Antibody substitutions against a DUF7662 domain-containing protein

The binder, an antibody Fv, covers a patch of this DUF7662 domain-containing protein where acidic helical surfaces meet a short stretch of strand and the neighbouring loops. All structures and binding outcomes here come from structure prediction, not measurement.

Target: MSKYDGLRDHLRTRAGEVTYSLEEVADLVPGGLPPSAYRYPAWWSNGDRTHPHSRSWEDAGYAAYPDLALRRVRFVPAPPTAR

Starting design: VH: QVQLTESGPGLVAPSQSLSITCTVSGFSLTDYFVHWVRQPPGKGLEWLVVIFSFGSTNYNSALKSRLSISKDNSKSQVFLKMNSLQTDDTAMYYCARSYSGLYWGQGTTLTVSS VL: DIELTQSPATLSVTPGDSVSLSCRASQSVESALHWYQQKSHESPRLLIKYASTSLSGIPSRFSGSGSGTDFTLSINSVETEDFGMYFCQQKKSEQYTFGGGTKLEIK

This is the structural model for those sequences.
């Protein structure tokens, strides 16, 4: 469906919090990451249903927290607060 | 320049353990994952294991019970250990940087023989 | 594991011939298939990533095609420097398997 399905599938195999460099995330996505992913923390925003990249990690049960100065992203399991 | 260099014992007796080191330069192990791949003489390539920049790993499922990978980011070194060696573990062992193995080391030969 | 089957095992050609090398996956790998060249006594070199994308510096006579389960590496007008082994690799699954290889040799 989306070029970001590889990231979703990878994250589904992990348990707990994981941290990756941006180059590692790019390697999990055919064609790599767009320039916006390297420049704008907002590209990594959680909850935006119009962005296939945010749906990829959210569908795997994660939220993304970038640190673009250090060129890495932390993926944290989403809080299970739904009733 | 990106370089990867493997070093290992060369010759090991059956049932012993292999320890080989990949020393990297031109990039940081906190930015790229590293694979180990082997090639028996005259045969094809077999992927062994990957270590991601922050320590997550995936192992070849057929070999997982005998393999262990680790690294020391400050020394720019990745370490592969394989236990219970047999003669069919004789191969060239390569380390390779991420993104489909764009950069490969020259390899180090392991011979397992009595 | 996703099994990759390369055919033929050996391909004997004269320089100037054009050839096609096949890689077939046991299940869909979408476009996550890569092609490597390995000359005698050398490390593998990546030629084509994601089925059809050539790396910088790779001669234009090399091209890749296919998706899903059937993939082809084409070499138009083989040169003497092209003889060696060719491997496909899939990265769809976390078991990053290689094909058994095709040997391209001079006839």
């Amino acid at each position: 469906m989306s070029k970001y399905d590889g990231l979703r599938d990878h994250l589904r195999t992990r348990a707990g919090e994981v941290t990756y460099s941006l180059e590692e995330v790019a390697d999990l996505v055919p064609g790599g990451l767009p320039p916006s992913a390297y420049r704008y923390p907002a590209w990594w925003s959680n909850g935006d249903r119009t962005h296939p990249h945010s749906r990829s990690w959210e569908d795997a049960g994660y939220a993304a927290y970038p640190d673009l100065a250090l060129r890495r992203v932390r993926f944290v399991p989403a809080p299970p607060t739904a009733r | 320049q990106v370089q990867l260099t493997e070093s290992g014992p060369g010759l090991v007796a059956p049932s012993q353990s292999l320890s080989i080191t990949c020393t990297v330069s031109g990039f940081s192990l906190t930015d790229y994952f590293v694979h180990w791949v082997r090639q028996p003489p005259g045969k094809g390539l077999e992927w062994l294991v990957v270590i991601f920049s922050f320590g997550s790993t995936n192992y070849n499922s057929a070999l997982k019970s005998r393999l262990s990978i680790s690294k020391d980011n400050s020394k720019s070194q990745v370490f592969l250990k394989m236990n219970s060696l047999q003669t069919d573990d004789t191969a060239m062992y390569y380390c390779a940087r991420s993104y489909s193995g764009l950069y490969w080391g020259q390899g180090t030969t392991l011979t397992v023989s009595s | 594991d996703i099994e990759l089957t390369q055919s033929p095992a050996t391909l004997s050609v004269t320089p100037g011939d054009s050839v096609s090398l096949s890689c077939r996956a046991s299940q869909s790998v979408e476009s996550a298939l890569h092609w490597y060249q390995q000359k005698s006594h050398e490390s593998p070199r990546l030629l084509i990533k994601y089925a059809s994308t050539s790396l910088s510096g790779i001669p234009s006579r090399f091209s890749g095609s296919g998706s899903g389960t059937d993939f082809t590496l084409s070499i138009n007008s083989v040169e003497t420097e092209d003889f060696g082994m060719y491997f496909c690799q899939q990265k769809k699954s976390e078991q990053y398997t290689f094909g058994g290889g095709t040997k391209l040799e001079i006839k």

Numbering runs sequentially along each chain, without an antibody numbering scheme. Binder residues are marked heavy or light. Each trial modifies the incumbent, the best design so far, and is compared with it; the starting design is the first incumbent.

Trial 1. Problem: What does heavy S53D + S100P do? Solution: The modelled interface deteriorates, and no reliable pose emerges. Heavy S53 in CDR-H2 hydrogen-bonds to target E24 through both side chain and backbone, so aspartate probably sets one negative charge against another. Proline may also constrain CDR-H3, where heavy S100 only grazes target D27.

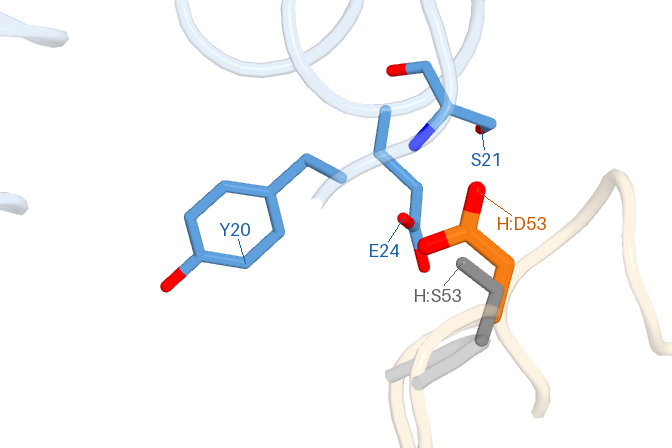
Heavy S53D overlaid on the incumbent's pose near target Y20, S21 and E24, with the old side chain gray, the new one orange and target residues blue. Here and below, any dashes link polar atoms that lie close in one sampled model; the text follows the consensus of the predictions, so the two can differ.

Trial 2. Problem: How does heavy F33Q + light Y50I fare? Solution: The modelled interface deteriorates sharply. In the incumbent, heavy F33 rests on target E24 and D27, while light Y50 lies against target P30 and hydrogen-bonds to the target D27 backbone. Both rings go, and isoleucine has no hydroxyl to offer. The variant's placement is too uncertain to separate these effects.

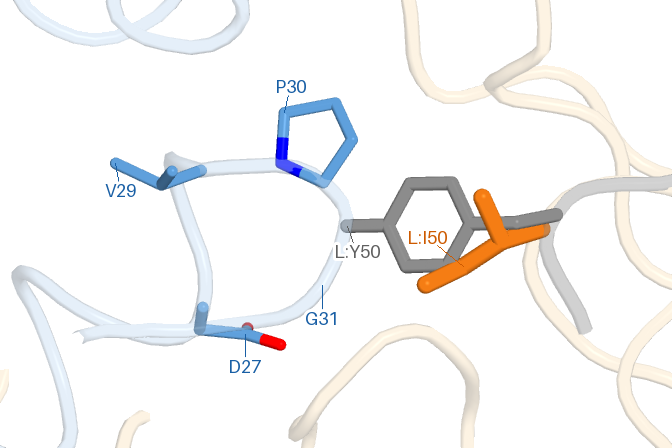
Light Y50I overlaid on the incumbent's pose beside target D27, V29, P30 and G31.

Trial 3. Problem: What follows from heavy F54Y + S56Q? Solution: This pair makes the modelled interface deteriorate. In CDR-H2, heavy F54 sits against target T19, Y20, S21 and R72, and heavy S56 hydrogen-bonds to target R14. Both replacements are larger and may fit poorly, though there is no dependable pose to confirm it.

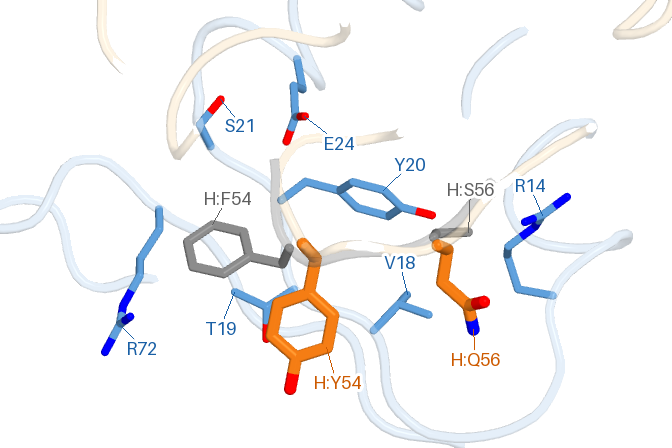
Heavy F54Y + S56Q overlaid on the incumbent's pose near target R14, T19, Y20, S21 and R72.

Trial 4. Problem: What is the effect of heavy F33N + S53T? Solution: The modelled interface deteriorates, leaving the pose unresolved. Both positions face target E24. Asparagine gives up the ring contact of heavy F33, while threonine keeps the hydroxyl of heavy S53 but adds a methyl group that might disturb its hydrogen bonding.

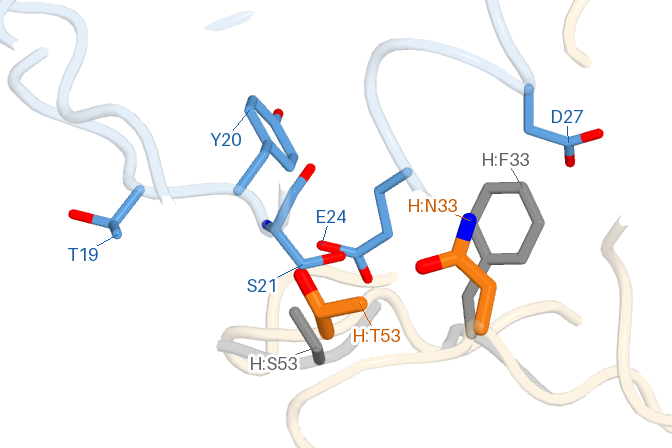
Heavy F33N + S53T overlaid on the incumbent's pose near target S21, E24 and D27.

Trial 5. Problem: How does CDR-H1 respond to heavy D31K + F33Y? Solution: The modelled interface deteriorates. Heavy D31 bonds to target S21 through its backbone, which lysine could also do. Tyrosine adds a hydroxyl to the ring lying on target E24 and D27, possibly crowding them. Without a trustworthy pose, the cause stays open.

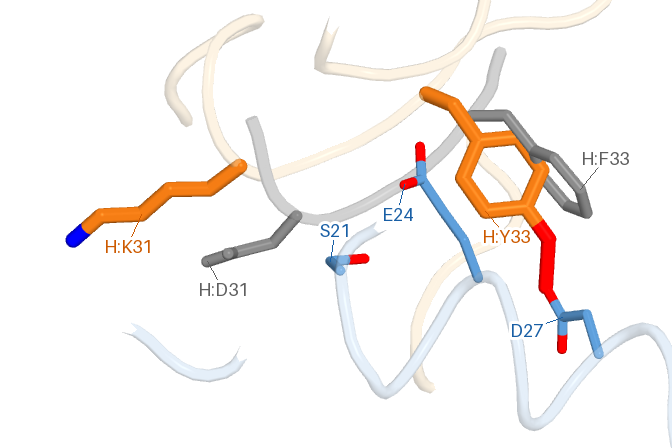
Heavy D31K + F33Y with target S21, E24 and D27.

Trial 6. Problem: What happens with heavy T30I + F52W? Solution: The modelled interface improves, and both substitutions enter the incumbent. Heavy W52 keeps the contacts phenylalanine makes with target H10, Y20 and E24 and extends to target L28. Heavy I30 merely brushes target S21, as threonine does, and now target R72 too. Wider coverage by the larger ring is the likelier explanation, although neither change is tested alone.

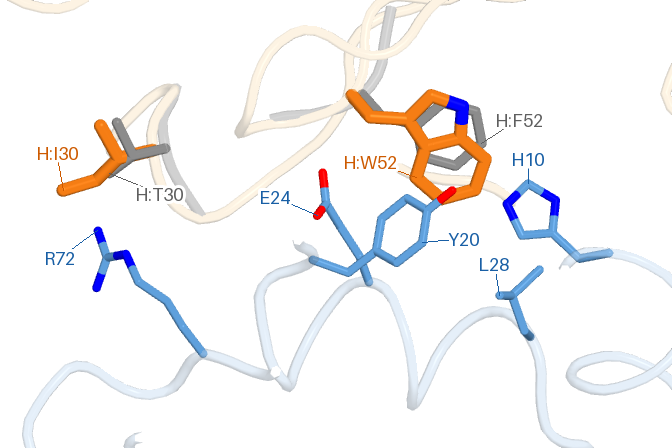
Heavy T30I + F52W with target H10, Y20, E24, L28 and R72.

Trial 7. Problem: Where does heavy Y32R + S100Q lead? Solution: The modelled interface improves greatly, and this variant becomes the incumbent. Heavy R32 lies against target E23 as tyrosine does, but adds a salt bridge. Where serine hardly reaches target D27, heavy Q100 hydrogen-bonds to the backbone of target A26, D27, V29 and G31, and its own backbone bonds to target D27. A long amide plausibly suits the exposed backbone where this helix ends. Heavy S98 also gains a hydrogen bond to target D27, while light E94 leaves target T13. Either substitution, or both, could account for the gain.

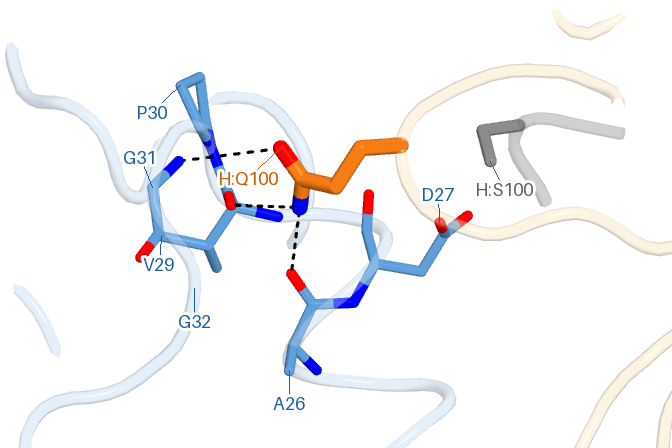
Heavy S100Q with target A26, D27, V29, P30 and G31.

Trial 8. Problem: What comes of heavy D31S + S56R? Solution: The modelled interface deteriorates badly, with no credible pose. Arginine replaces the serine that hydrogen-bonds to target R14, probably bringing bulk and like charge against it. The backbone bond from heavy position 31 to target S21 could in principle survive.

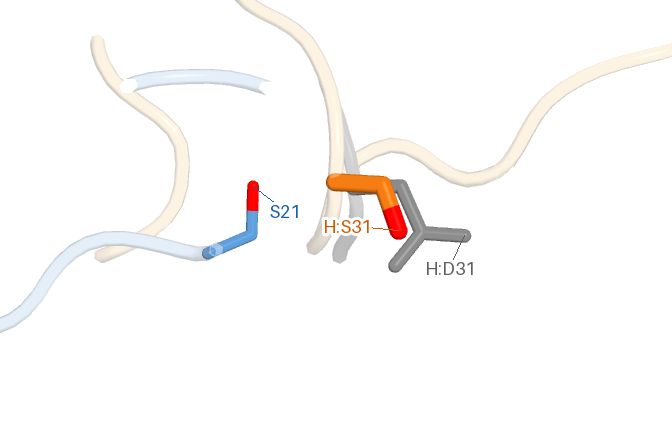
Heavy D31S overlaid on the incumbent's pose beside target S21.

Trial 9. Problem: What does heavy R32Y + F33G change? Solution: The modelled interface deteriorates severely, and the binder adopts a different pose. The salt bridge from heavy R32 to target E23 goes, as do the contacts of heavy F33 with target E24 and D27. Instead, heavy Y32 rests on target P30 and heavy G33 bonds to it backbone to backbone. Lost charge pairing and a more flexible loop may both contribute.

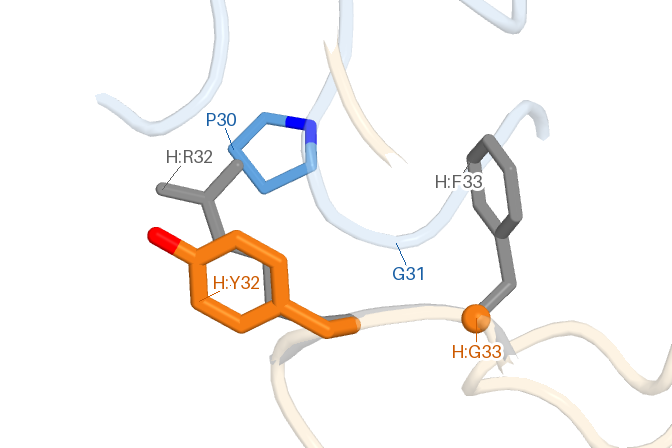
Heavy R32Y + F33G near target P30 and G31, with the old binder overlaid on the new pose.

Trial 10. Problem: How does heavy I30L + F54S compare? Solution: Here the modelled interface deteriorates markedly. Heavy F54 covers target T19, Y20 and R72, whereas serine only skims target T19, and heavy S56 loses its bond to target R14. Heavy L30, in place of a glancing contact with target S21, gains a backbone hydrogen bond to target R72, apparently too little to offset the missing ring.

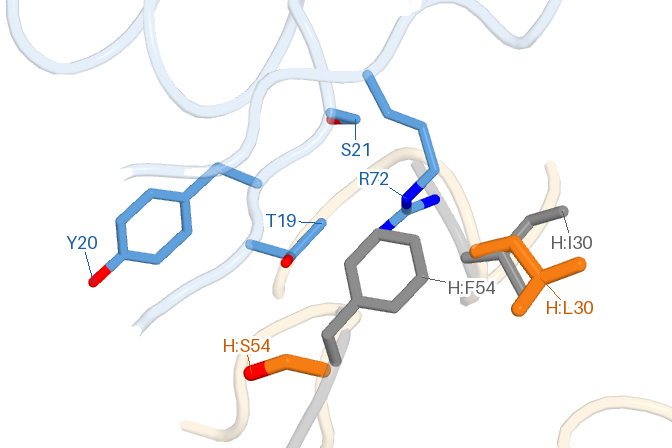
Heavy I30L + F54S with target T19, Y20, S21 and R72.

Trial 11. Problem: What results from heavy R32K + S53R? Solution: The modelled interface deteriorates steeply, and no firm placement is found. Lysine keeps the positive charge facing target E23, though with different reach and geometry. Arginine complements target E24 in charge but may be too large for the space where heavy S53 hydrogen-bonds to it.

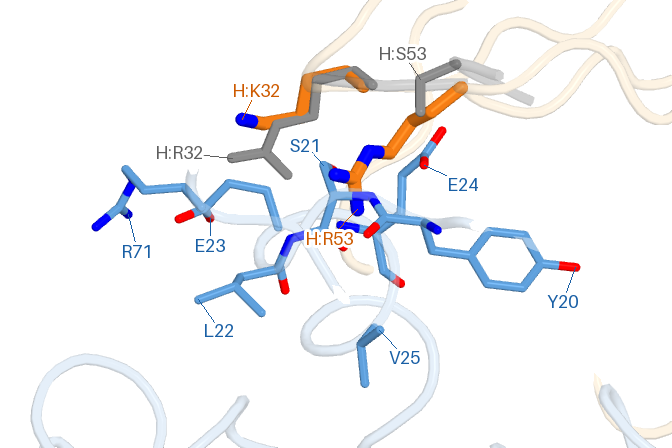
Heavy R32K + S53R overlaid on the incumbent's pose near target S21, E23 and E24.

Trial 12. Problem: What about heavy F33N + light Y50Q? Solution: A large deterioration of the modelled interface follows. Amides replace the heavy-chain ring on target E24 and D27 and the light-chain ring on target P30. Aromatic rings stack well on proline, so that loss may matter, but the pose is too uncertain to tell.

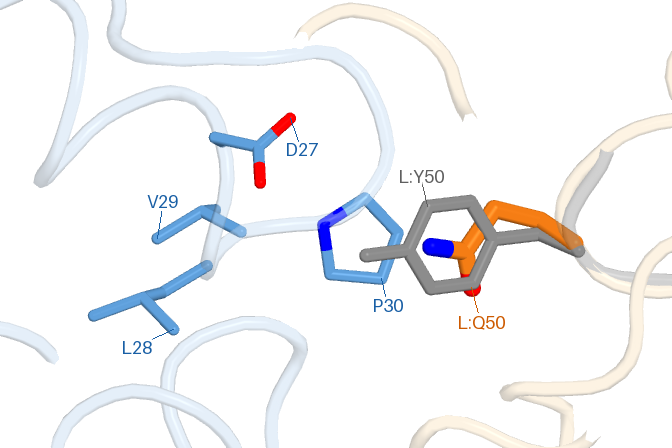
Light Y50Q overlaid on the incumbent's pose near target D27, L28, V29 and P30.

Trial 13. Problem: How does heavy Y99E + light K92R turn out? Solution: The modelled interface deteriorates substantially. Light R92 preserves lysine's salt bridge to target D9, but heavy E99 loses the backbone bond to target D27 and brings a negative charge near it. Heavy Q100 lets go of target A26 and V29, and light K91 loses its bond to the target D27 backbone. This loosening seems to outweigh new contacts of heavy N58 with target R14 and light E94 with target T13.

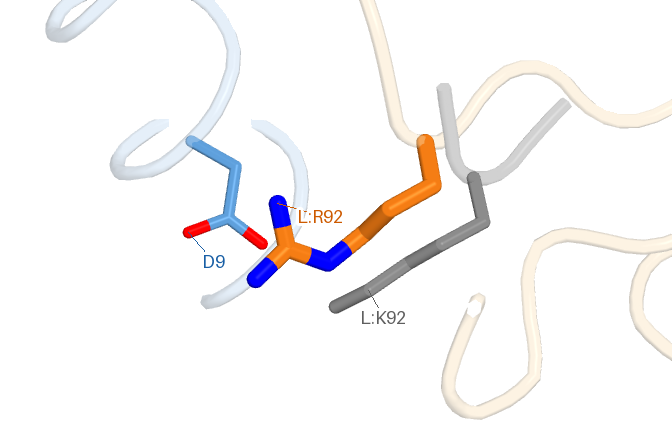
Light K92R with target D9.

Trial 14. Problem: What does heavy R32L + light E94L bring? Solution: The modelled interface deteriorates strongly. Heavy L32 makes no lasting contact, forfeiting the salt bridge to target E23. Light L94 rests on target T13 instead of hydrogen-bonding to target H10. Heavy W52 also slips off target L28, and heavy Y99 loses its backbone bond to target D27. Leucine appears a poor stand-in for these polar partners.

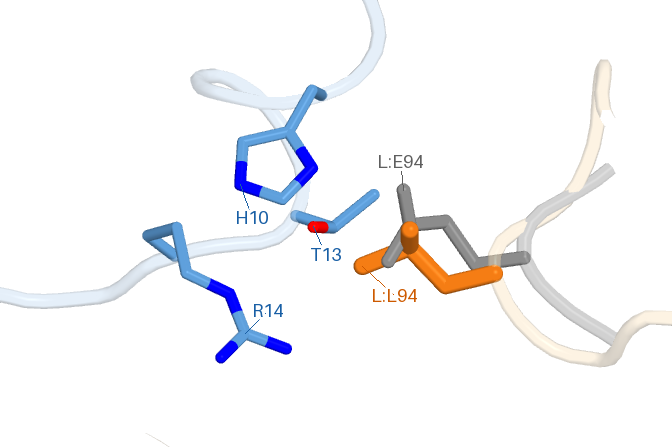
Light E94L with target H10, T13 and R14.

Trial 15. Problem: How does heavy F54P + light Y50K perform? Solution: The modelled interface deteriorates drastically and has no settled pose. The substitutions remove the rings covering target T19, Y20 and R72 on one side and target P30 on the other. Proline may also distort CDR-H2.

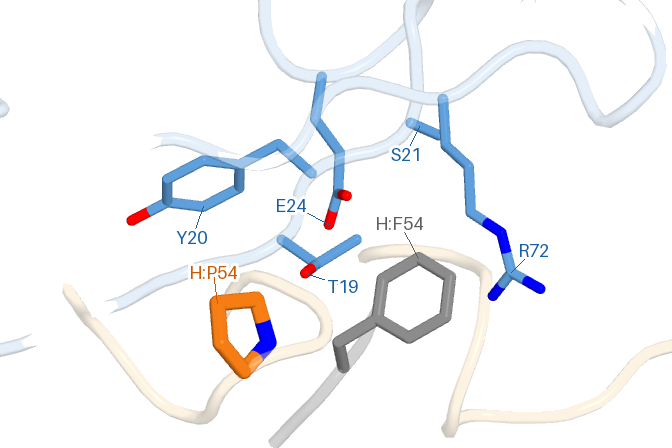
Heavy F54P with target T19, Y20, S21 and R72.

Trial 16. Problem: What is the outcome of heavy I30T + F33S? Solution: The modelled interface improves by a wide margin, and the incumbent takes both substitutions. Heavy position 30 returns to threonine and still just grazes target S21. Heavy S33 keeps the backbone bond to target E24 but gives up the ring's contacts with target E24 and D27. Heavy F54 now rests on target S21, heavy S56 on target Y20, and heavy Y99 on target A26, though Y99 loses its backbone bond to target D27. Serine may let the neighbouring loops settle closer. Small size alone is no guarantee, since glycine fares poorly alongside heavy R32Y.

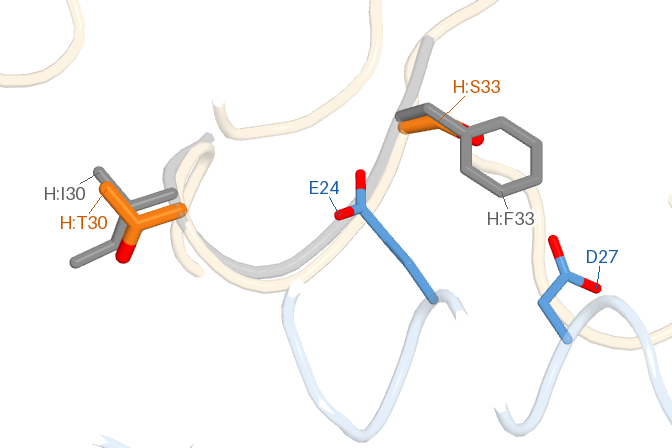
Heavy I30T + F33S with target E24 and D27.

Trial 17. Problem: What does heavy D31P + R32I do to CDR-H1? Solution: The modelled interface deteriorates considerably, yielding no convincing pose. Isoleucine cannot form the salt bridge to target E23, and proline may reshape the backbone that bonds to target S21.

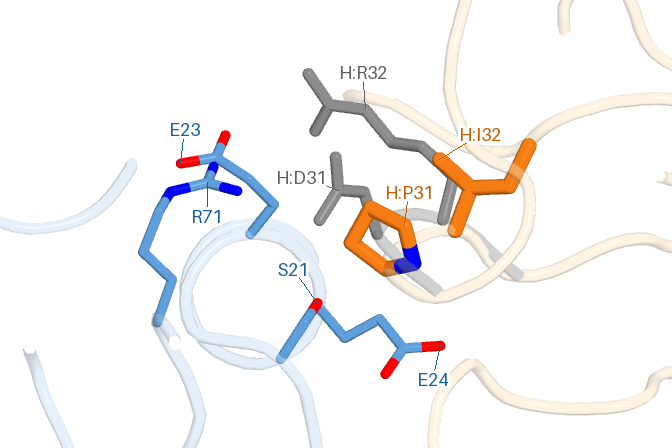
Heavy D31P + R32I overlaid on the incumbent's pose near target S21, E23 and E24.

Trial 18. Problem: What follows heavy S33K + F54Y? Solution: The modelled interface deteriorates. Heavy K33 keeps the backbone bond to target E24 and adds a salt bridge to target D27. However, heavy Y54 stays on target T19, Y20 and R72 without reaching target S21, and heavy S56 comes off target Y20. The added bulk may undo the close fit at a cost the salt bridge does not repay.

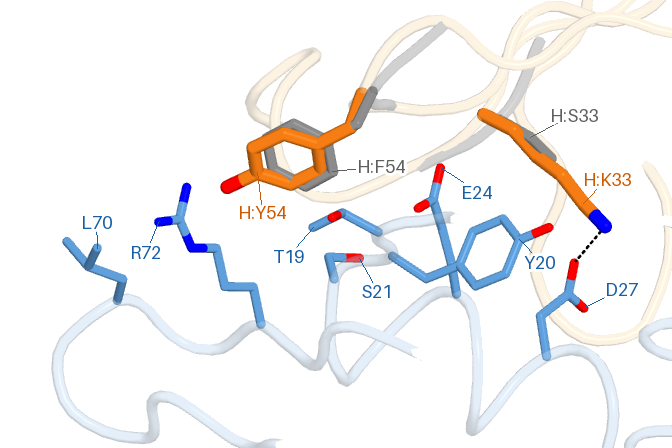
Heavy S33K + F54Y with target T19, Y20, S21, E24, D27 and R72.

The best design overall comes from trial 16 and carries heavy Y32R + F33S + F52W + S100Q. Its modelled interface is confidently predicted and greatly improved over the start.

Final design: VH: QVQLTESGPGLVAPSQSLSITCTVSGFSLTDRSVHWVRQPPGKGLEWLVVIWSFGSTNYNSALKSRLSISKDNSKSQVFLKMNSLQTDDTAMYYCARSYQGLYWGQGTTLTVSS VL: DIELTQSPATLSVTPGDSVSLSCRASQSVESALHWYQQKSHESPRLLIKYASTSLSGIPSRFSGSGSGTDFTLSINSVETEDFGMYFCQQKKSEQYTFGGGTKLEIK

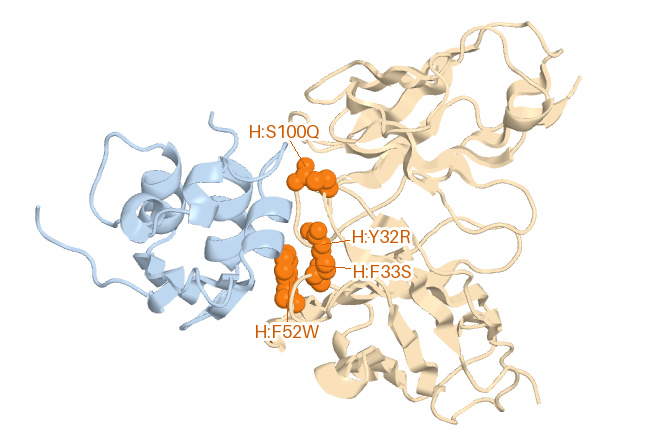
The whole final complex, with the target pale blue, the binder pale orange and side chains that differ from the start as orange spheres.

What does this target want from a binder? Along its acidic helix, the predictions favor arginine at heavy 32 for target E23, small serines at heavy 33 and 53 by target E24, and glutamine at heavy 100 for the backbone around the helix end. Target D27 is held by heavy S98, Y99 and Q100 and light K91. They favor aromatic rings nearby: tryptophan at heavy 52 over target H10, Y20 and L28, phenylalanine at heavy 54 on the strand, and tyrosine at light 50 on target P30. Heavy S56, light K92 and light E94 supply polar partners for target R14, D9 and H10.

The predictions disfavor like charges facing target E24, D27 or R14, larger side chains at heavy 33, 53 and 56, prolines in the contacting loops, and loss of the rings at heavy 54 and light 50. Because every trial changes two positions, these preferences for individual residues remain inferences.